# Side-chain replacements in a minibinder against a RelE/ParE family toxin

The target is a bacterial toxin of the RelE/ParE family, part of a type II toxin-antitoxin system.

Target sequence: MGRKVVFRAAAERDLAKLYKDIKESRGEPTVAINYIRRIRSFCEGFAEFPERGMKRDDIRPGLRIIGFERRVAIAFTFDEERVRIGRIFYGGQDYEALLGARE

Starting minibinder, 90 residues: HLTFAQIEKSVWDTLDGMEFPELLDVAEELVKFMYKKGTISKKEKKDALDAVKKLKKGPNLDATVLLFELIDRGLNIIIAHEFLQLRAAQ

Predicted structure:
Amino acid sequence: MGRKVVFRAAAERDLAKLYKDIKESRGEPTVAINYIRRIRSFCEGFAEFPERGMKRDDIRPGLRIIGFERRVAIAFTFDEERVRIGRIFYGGQDYEALLGARE
Amino acid sequence: HLTFAQIEKSVWDTLDGMEFPELLDVAEELVKFMYKKGTISKKEKKDALDAVKKLKKGPNLDATVLLFELIDRGLNIIIAHEFLQLRAAQ
Repeated sequence: MGRKVVFRAAAERDLAKLYKDIKESRGEPTVAINYIRRIRSFCEGFAEFPERGMKRDDIRPGLRIIGFERRVAIAFTFDEERVRIGRIFYGGQDYEALLGARE
Repeated sequence: HLTFAQIEKSVWDTLDGMEFPELLDVAEELVKFMYKKGTISKKEKKDALDAVKKLKKGPNLDATVLLFELIDRGLNIIIAHEFLQLRAAQ
């Protein structure tokens, strides 16, 4: 049985902002909802195989970053019990600066 | 001693670091506190608490947007300072 995938409040806030931005730019809530759902579904796959992405221990011990569909970067950590989705960045966000600045 | 900017940042770091279900419990208390301090209206308090109730039942993107926007709008230095003191006492 795989690990439990949990989202930190920061990641939920990132998803909510992305949802709002897509909804407002496209005018189609269903498109925005489905995109967020696909991101969540991708993250849920980490339950079985969390050793993905690029290790970025230089930013924060245990940190991993993986891309989704070229425009999304997902920052996460994991242990024996849980995968913790920490941040979700979209498009041109400088995620390395954003993650490093919070150190 | 923390500066005003450091106090505000520390509150967001605390909230952002919680797992989302934990944040929902804290958010309920924070929203009531913001109303008591006068930084949000009675309607805003009701809307935020309704959003928390929806989110405890399952994902809801509109409710998530409303909740975080309301917290951001109602949070000020005074509330942030008192919130950090309450969290430190735990």

The site on the toxin combines a strand bearing Val6 and Phe7, a helical surface that includes Ala9, Ala16 and Tyr19, and basic residues such as Arg13, Arg82 and Arg84. The binder meets it with helices 1 and 2, the loop between them, and helix 4. All structures and binding outcomes described here are predicted rather than measured. Each round makes one replacement in the template, the best design up to that point.

## Round 1: L23F

Checked in silico, L23F looks like an upgrade. Binder position 23, in helix 2, rests against target Ala9 both before and after, and the larger ring may cover this small side chain more fully. Binder Lys9 also gains a hydrogen bond to the backbone of target Arg102. The variant becomes the template.

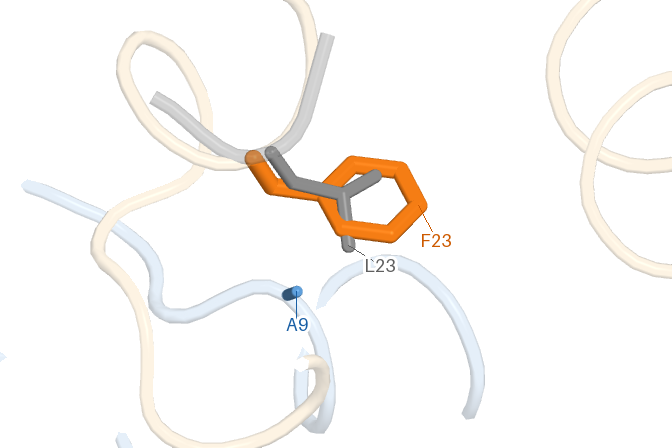
L23F beside target Ala9, with the old side chain in gray, the new one in orange and the target in blue. Here and below, any dashes link polar atoms that lie close in one sampled model; the discussion ignores those that don't recur across predictions.

## Round 2: F20L

The F20L variant is predicted to bind far less tightly than the template. Binder Phe20, in helix 2, forms a backbone hydrogen bond with target Phe7 and lies against target Ala9 and Glu12. Leucine keeps the bond and the Glu12 contact but loses Ala9, suggesting that hydrophobicity alone cannot substitute for the ring's shape.

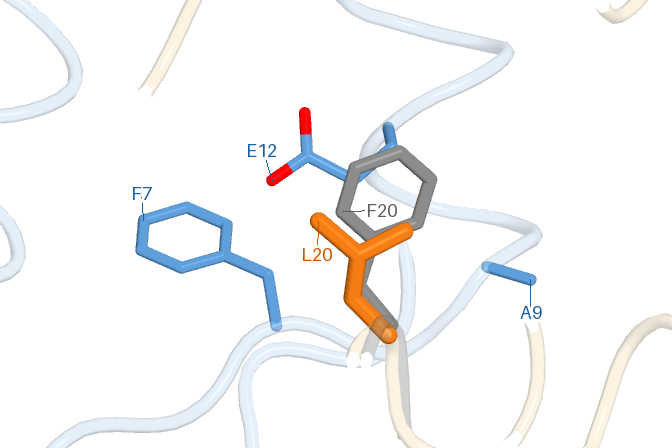
F20L with target Phe7, Ala9 and Glu12.

## Round 3: F20S

Computed affinity following F20S turns out far lower. Serine retains the backbone pairing and adds its own hydrogen bond to the backbone of target Phe7, but gives up the packing against Ala9 and Glu12. The polar bond apparently compensates poorly for the lost nonpolar surface.

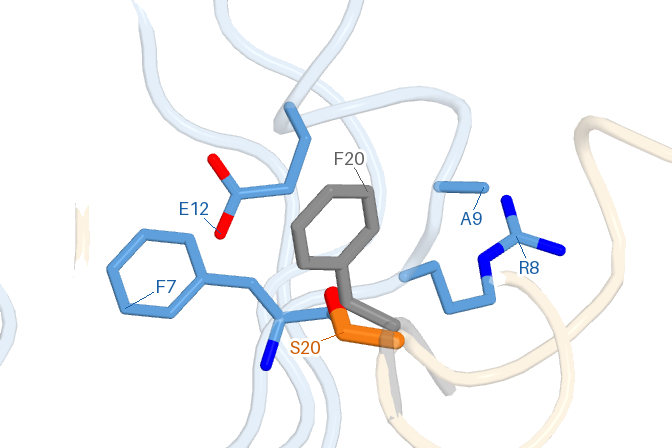
F20S with target Phe7, Arg8, Ala9 and Glu12.

## Round 4: W12E

As for W12E, the modelled design binds about as well as before, and the template is kept. Binder Trp12, in helix 1, leans on target Arg13, whereas glutamate finds no lasting partner despite its complementary charge. The bond from binder Lys9 to target Arg102 also disappears, so neither interaction seems essential.

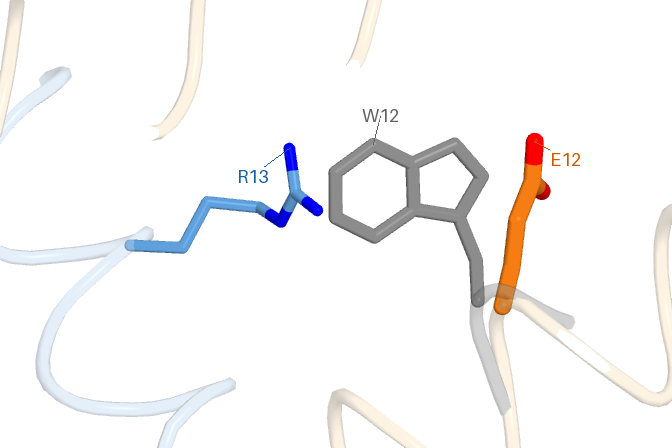
W12E with target Arg13.

## Round 5: F20N

In silico, F20N looks like a large downgrade. Asparagine only grazes target Phe7 and Glu12, losing both the Ala9 contact and the backbone hydrogen bond. A short amide seems unable to hold this part of the binder against the target strand.

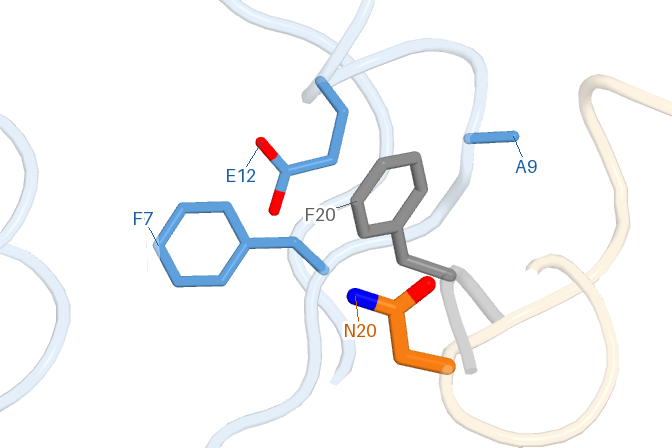
F20N with target Phe7, Ala9 and Glu12.

## Round 6: F20H

The F20H variant is expected to bind less tightly than the template. Histidine preserves the backbone bond to target Phe7 and the contact with Glu12, but not that with Ala9. Its smaller, more polar ring may imitate phenylalanine only in part.

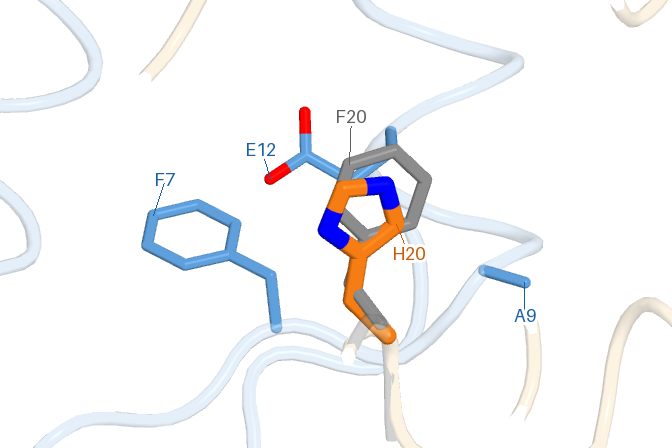
F20H with target Phe7, Ala9 and Glu12.

## Round 7: F20V

Predicted affinity following F20V is lower. Valine keeps the backbone bond and sits against target Phe7 and Glu12, while Ala9 is again lost. The added packing with Phe7 could soften the penalty, although the contacts do not clearly explain why both valine and histidine fare better than leucine.

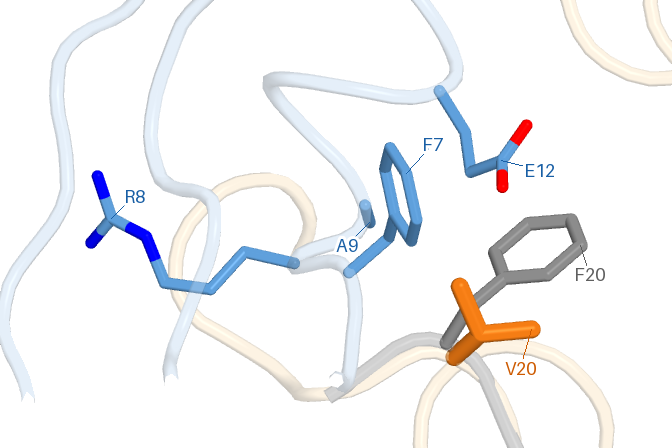
F20V with target Phe7, Arg8, Ala9 and Glu12.

## Round 8: L15S

With L15S, the design ends up binding worse in the prediction. Binder Leu15, in helix 1, only brushes target Ala9, and serine makes no stable contact. The larger changes are nearby: binder Trp12 leaves target Arg13, which binder Phe4 now touches, and binder Asp16 loses its backbone bond to target Ala10. Leu15 may therefore act indirectly, by positioning helix 1, and it stays in the template.

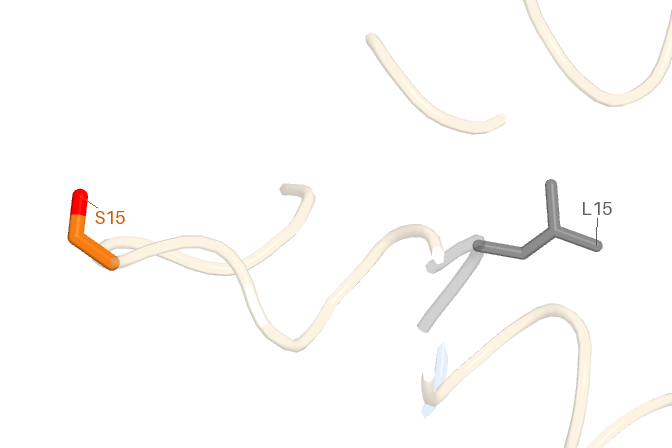
L15S, with the old binder laid onto the new pose and no target residue close enough to be drawn.

## Round 9: F68V

Checked computationally, F68V looks like a wash. Binder Phe68, in helix 4, spans target Ala9, Glu12 and Arg13, while valine reaches only Arg13. Elsewhere, the backbone of binder Gly17 gains a hydrogen bond to target Arg8, and binder Pro59 meets target Arg40. Either these gains compensate or a smaller nonpolar group suffices. The replacement is not carried forward.

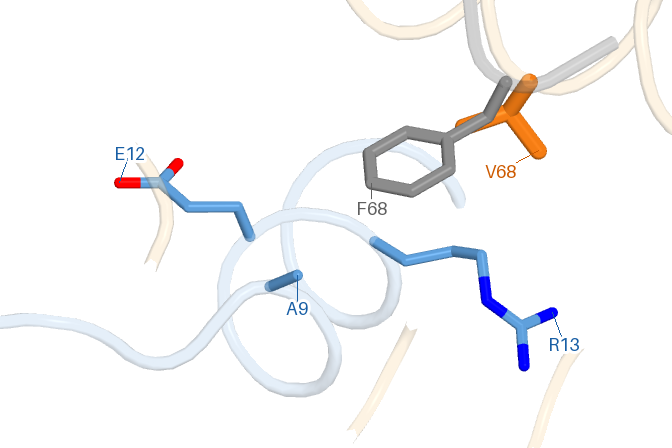
F68V with target Ala9, Glu12 and Arg13.

## Round 10: F20R

The F20R variant is computed to bind much less tightly than the template. Arginine keeps the backbone bond to target Phe7 and forms a salt bridge with Glu12, but it abandons Ala9 and brings positive charge close to target Arg40. Lost packing and repulsion probably outweigh the new ion pair, and Phe20 remains.

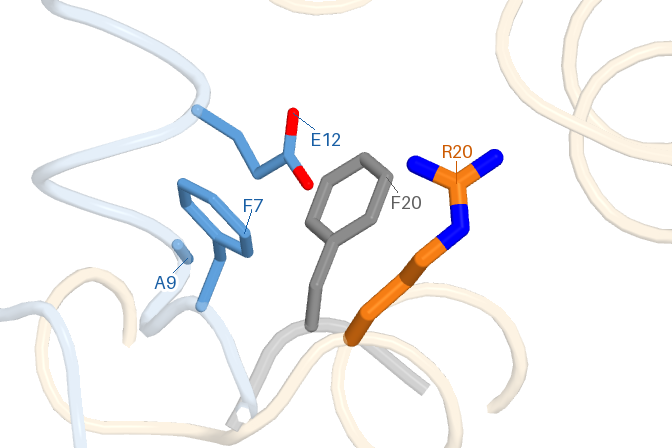
F20R with target Phe7, Ala9 and Glu12.

## Round 11: T64F

Modelled affinity following T64F turns out far lower. Binder Thr64, in helix 4, touches target Ala16, and phenylalanine extends the contact to Glu12 and Arg13. Meanwhile, binder Phe68 loses target Ala9 and binder Glu19 loses target Val6. The rigid ring may be too bulky here, touching more of the target at the expense of the overall fit.

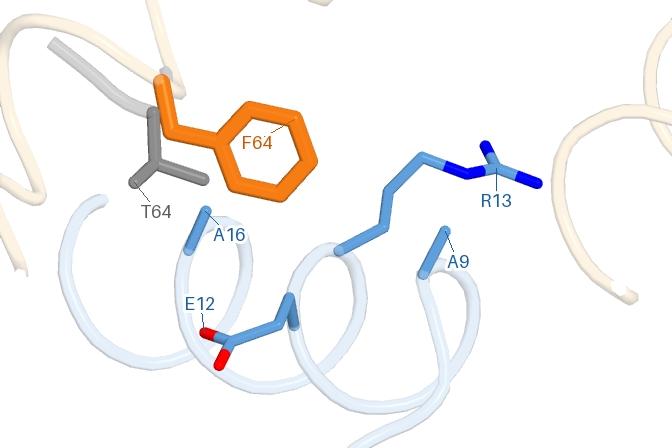
T64F with target Ala9, Glu12, Arg13 and Ala16.

## Round 12: E19R

As for E19R, predicted binding ends up far worse. Binder Glu19, in the loop between helices 1 and 2, forms salt bridges with target Arg82 and Arg84 and rests against Val6 and Arg82. Arginine keeps only the contact with Arg82, now between like charges. Turning attraction into repulsion is the likely cause.

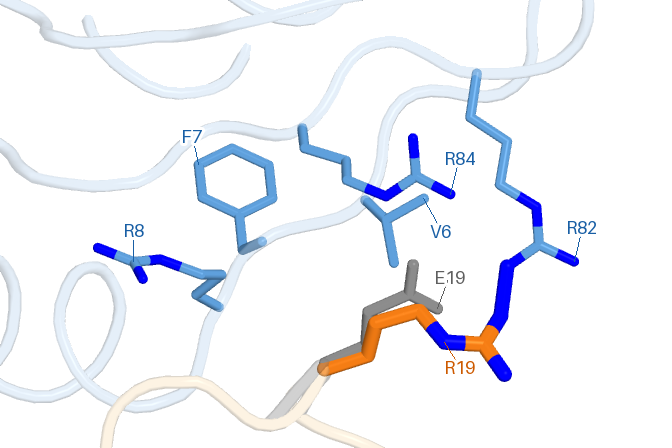
E19R with target Val6, Phe7, Arg8, Arg82 and Arg84.

## Round 13: T64L

In silico, T64L looks like an upgrade. Leucine retains target Ala16 and adds Glu12, without extending to Arg13 as phenylalanine does, and binder Glu69 now also nestles against target Lys20. A flexible, moderately sized nonpolar chain plausibly fills the space without crowding it. Binder Phe68 loses target Ala9 here too, so that loss alone cannot explain the T64F result. The template becomes L23F/T64L.

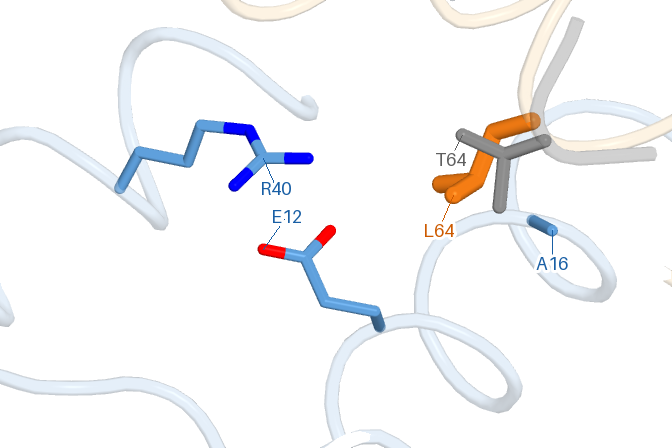
T64L with target Glu12, Ala16 and Arg40.

## Round 14: L15A

The L15A variant is predicted to bind less tightly than the new template. Leucine's light touch on target Ala9 gives way to a hydrogen bond from the alanine backbone to target Arg8. Binder Trp12 gains target Ala9 and Ala10, and binder Thr14 meets target Gly86. However, binder Asp16 loses its backbone bond and packing with target Ala10, along with its salt bridge to Arg13. As with serine, shortening this side chain appears to unseat its neighbour.

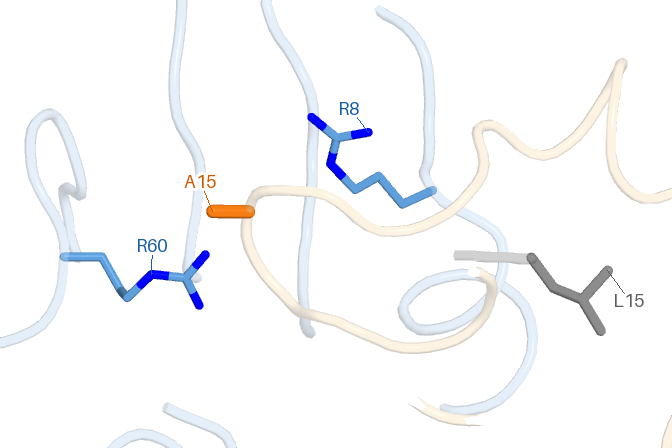
L15A with target Arg8 and Arg60, the old binder laid onto the new pose.

## Round 15: E19P

Computed affinity following E19P is lower. Proline merely skims target Val6 through Ala9 and cannot replace the salt bridges to Arg82 and Arg84. The penalty is milder than for E19R, consistent with removing attraction without adding repulsion, although the templates differ.

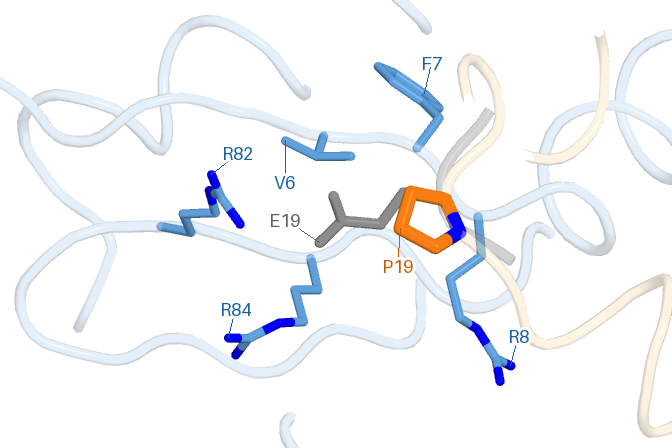
E19P with target Val6, Phe7, Arg8, Arg82 and Arg84.

## Round 16: F68N

With F68N, the modelled design ends up binding far worse. In this template binder Phe68 contacts target Glu12 and Arg13, and asparagine keeps only Arg13. Valine does the same without penalty, so this contact does not explain the difference. Burying a polar amide may be costly, but the two replacements are tested beside different residues at binder position 64.

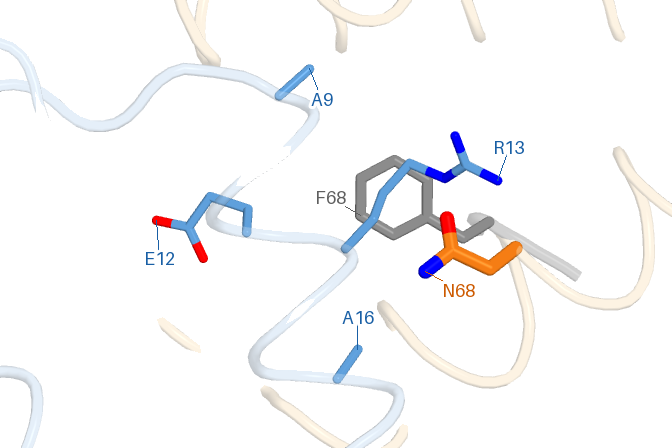
F68N with target Ala9, Glu12, Arg13 and Ala16.

## The final design: L23F/T64L

The best design overall carries L23F/T64L. It is predicted to bind far better than the starting design, and its interface is modelled with confidence.

Final sequence: HLTFAQIEKSVWDTLDGMEFPEFLDVAEELVKFMYKKGTISKKEKKDALDAVKKLKKGPNLDALVLLFELIDRGLNIIIAHEFLQLRAAQ

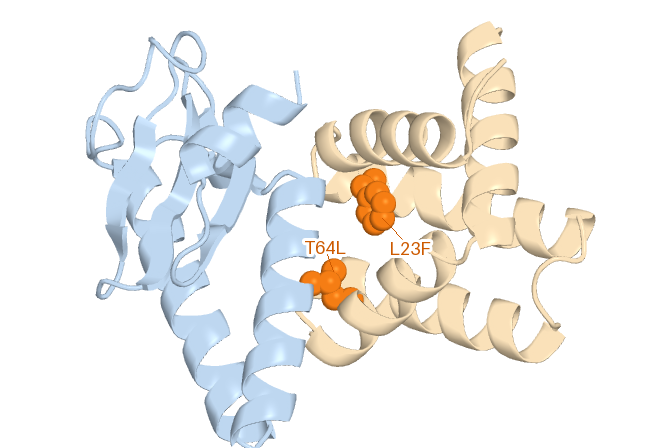
The final complex, with the target in pale blue, the binder in pale orange and the L23F/T64L side chains as orange spheres.

## What the target wants from a binder

The predictions favor well-fitted nonpolar side chains over the target's Ala9 and Ala16. Binder position 20 is best served by phenylalanine, since every alternative tried loses Ala9 and ranks lower. Phenylalanine is also preferred to leucine at 23, while position 64 favors leucine over both threonine and phenylalanine. Position 68 appears to need nonpolar character more than a ring.

Around this patch, the predictions favor glutamate at binder position 19, facing target Arg82 and Arg84, and leucine at 15, which seems to support the pairing of binder Asp16 with target Ala10. Binder Trp12 appears replaceable. Binder Leu61, Asp62, Val65 and Glu69 extend the interface over target Tyr19, Lys20 and Lys23, although their contributions are untested.

The changes to avoid, on these predictions, are positive charge at binder position 19 or 20, proline at 19, a shortened side chain at 15, a bulky ring at 64, and small polar groups at 20 or 68.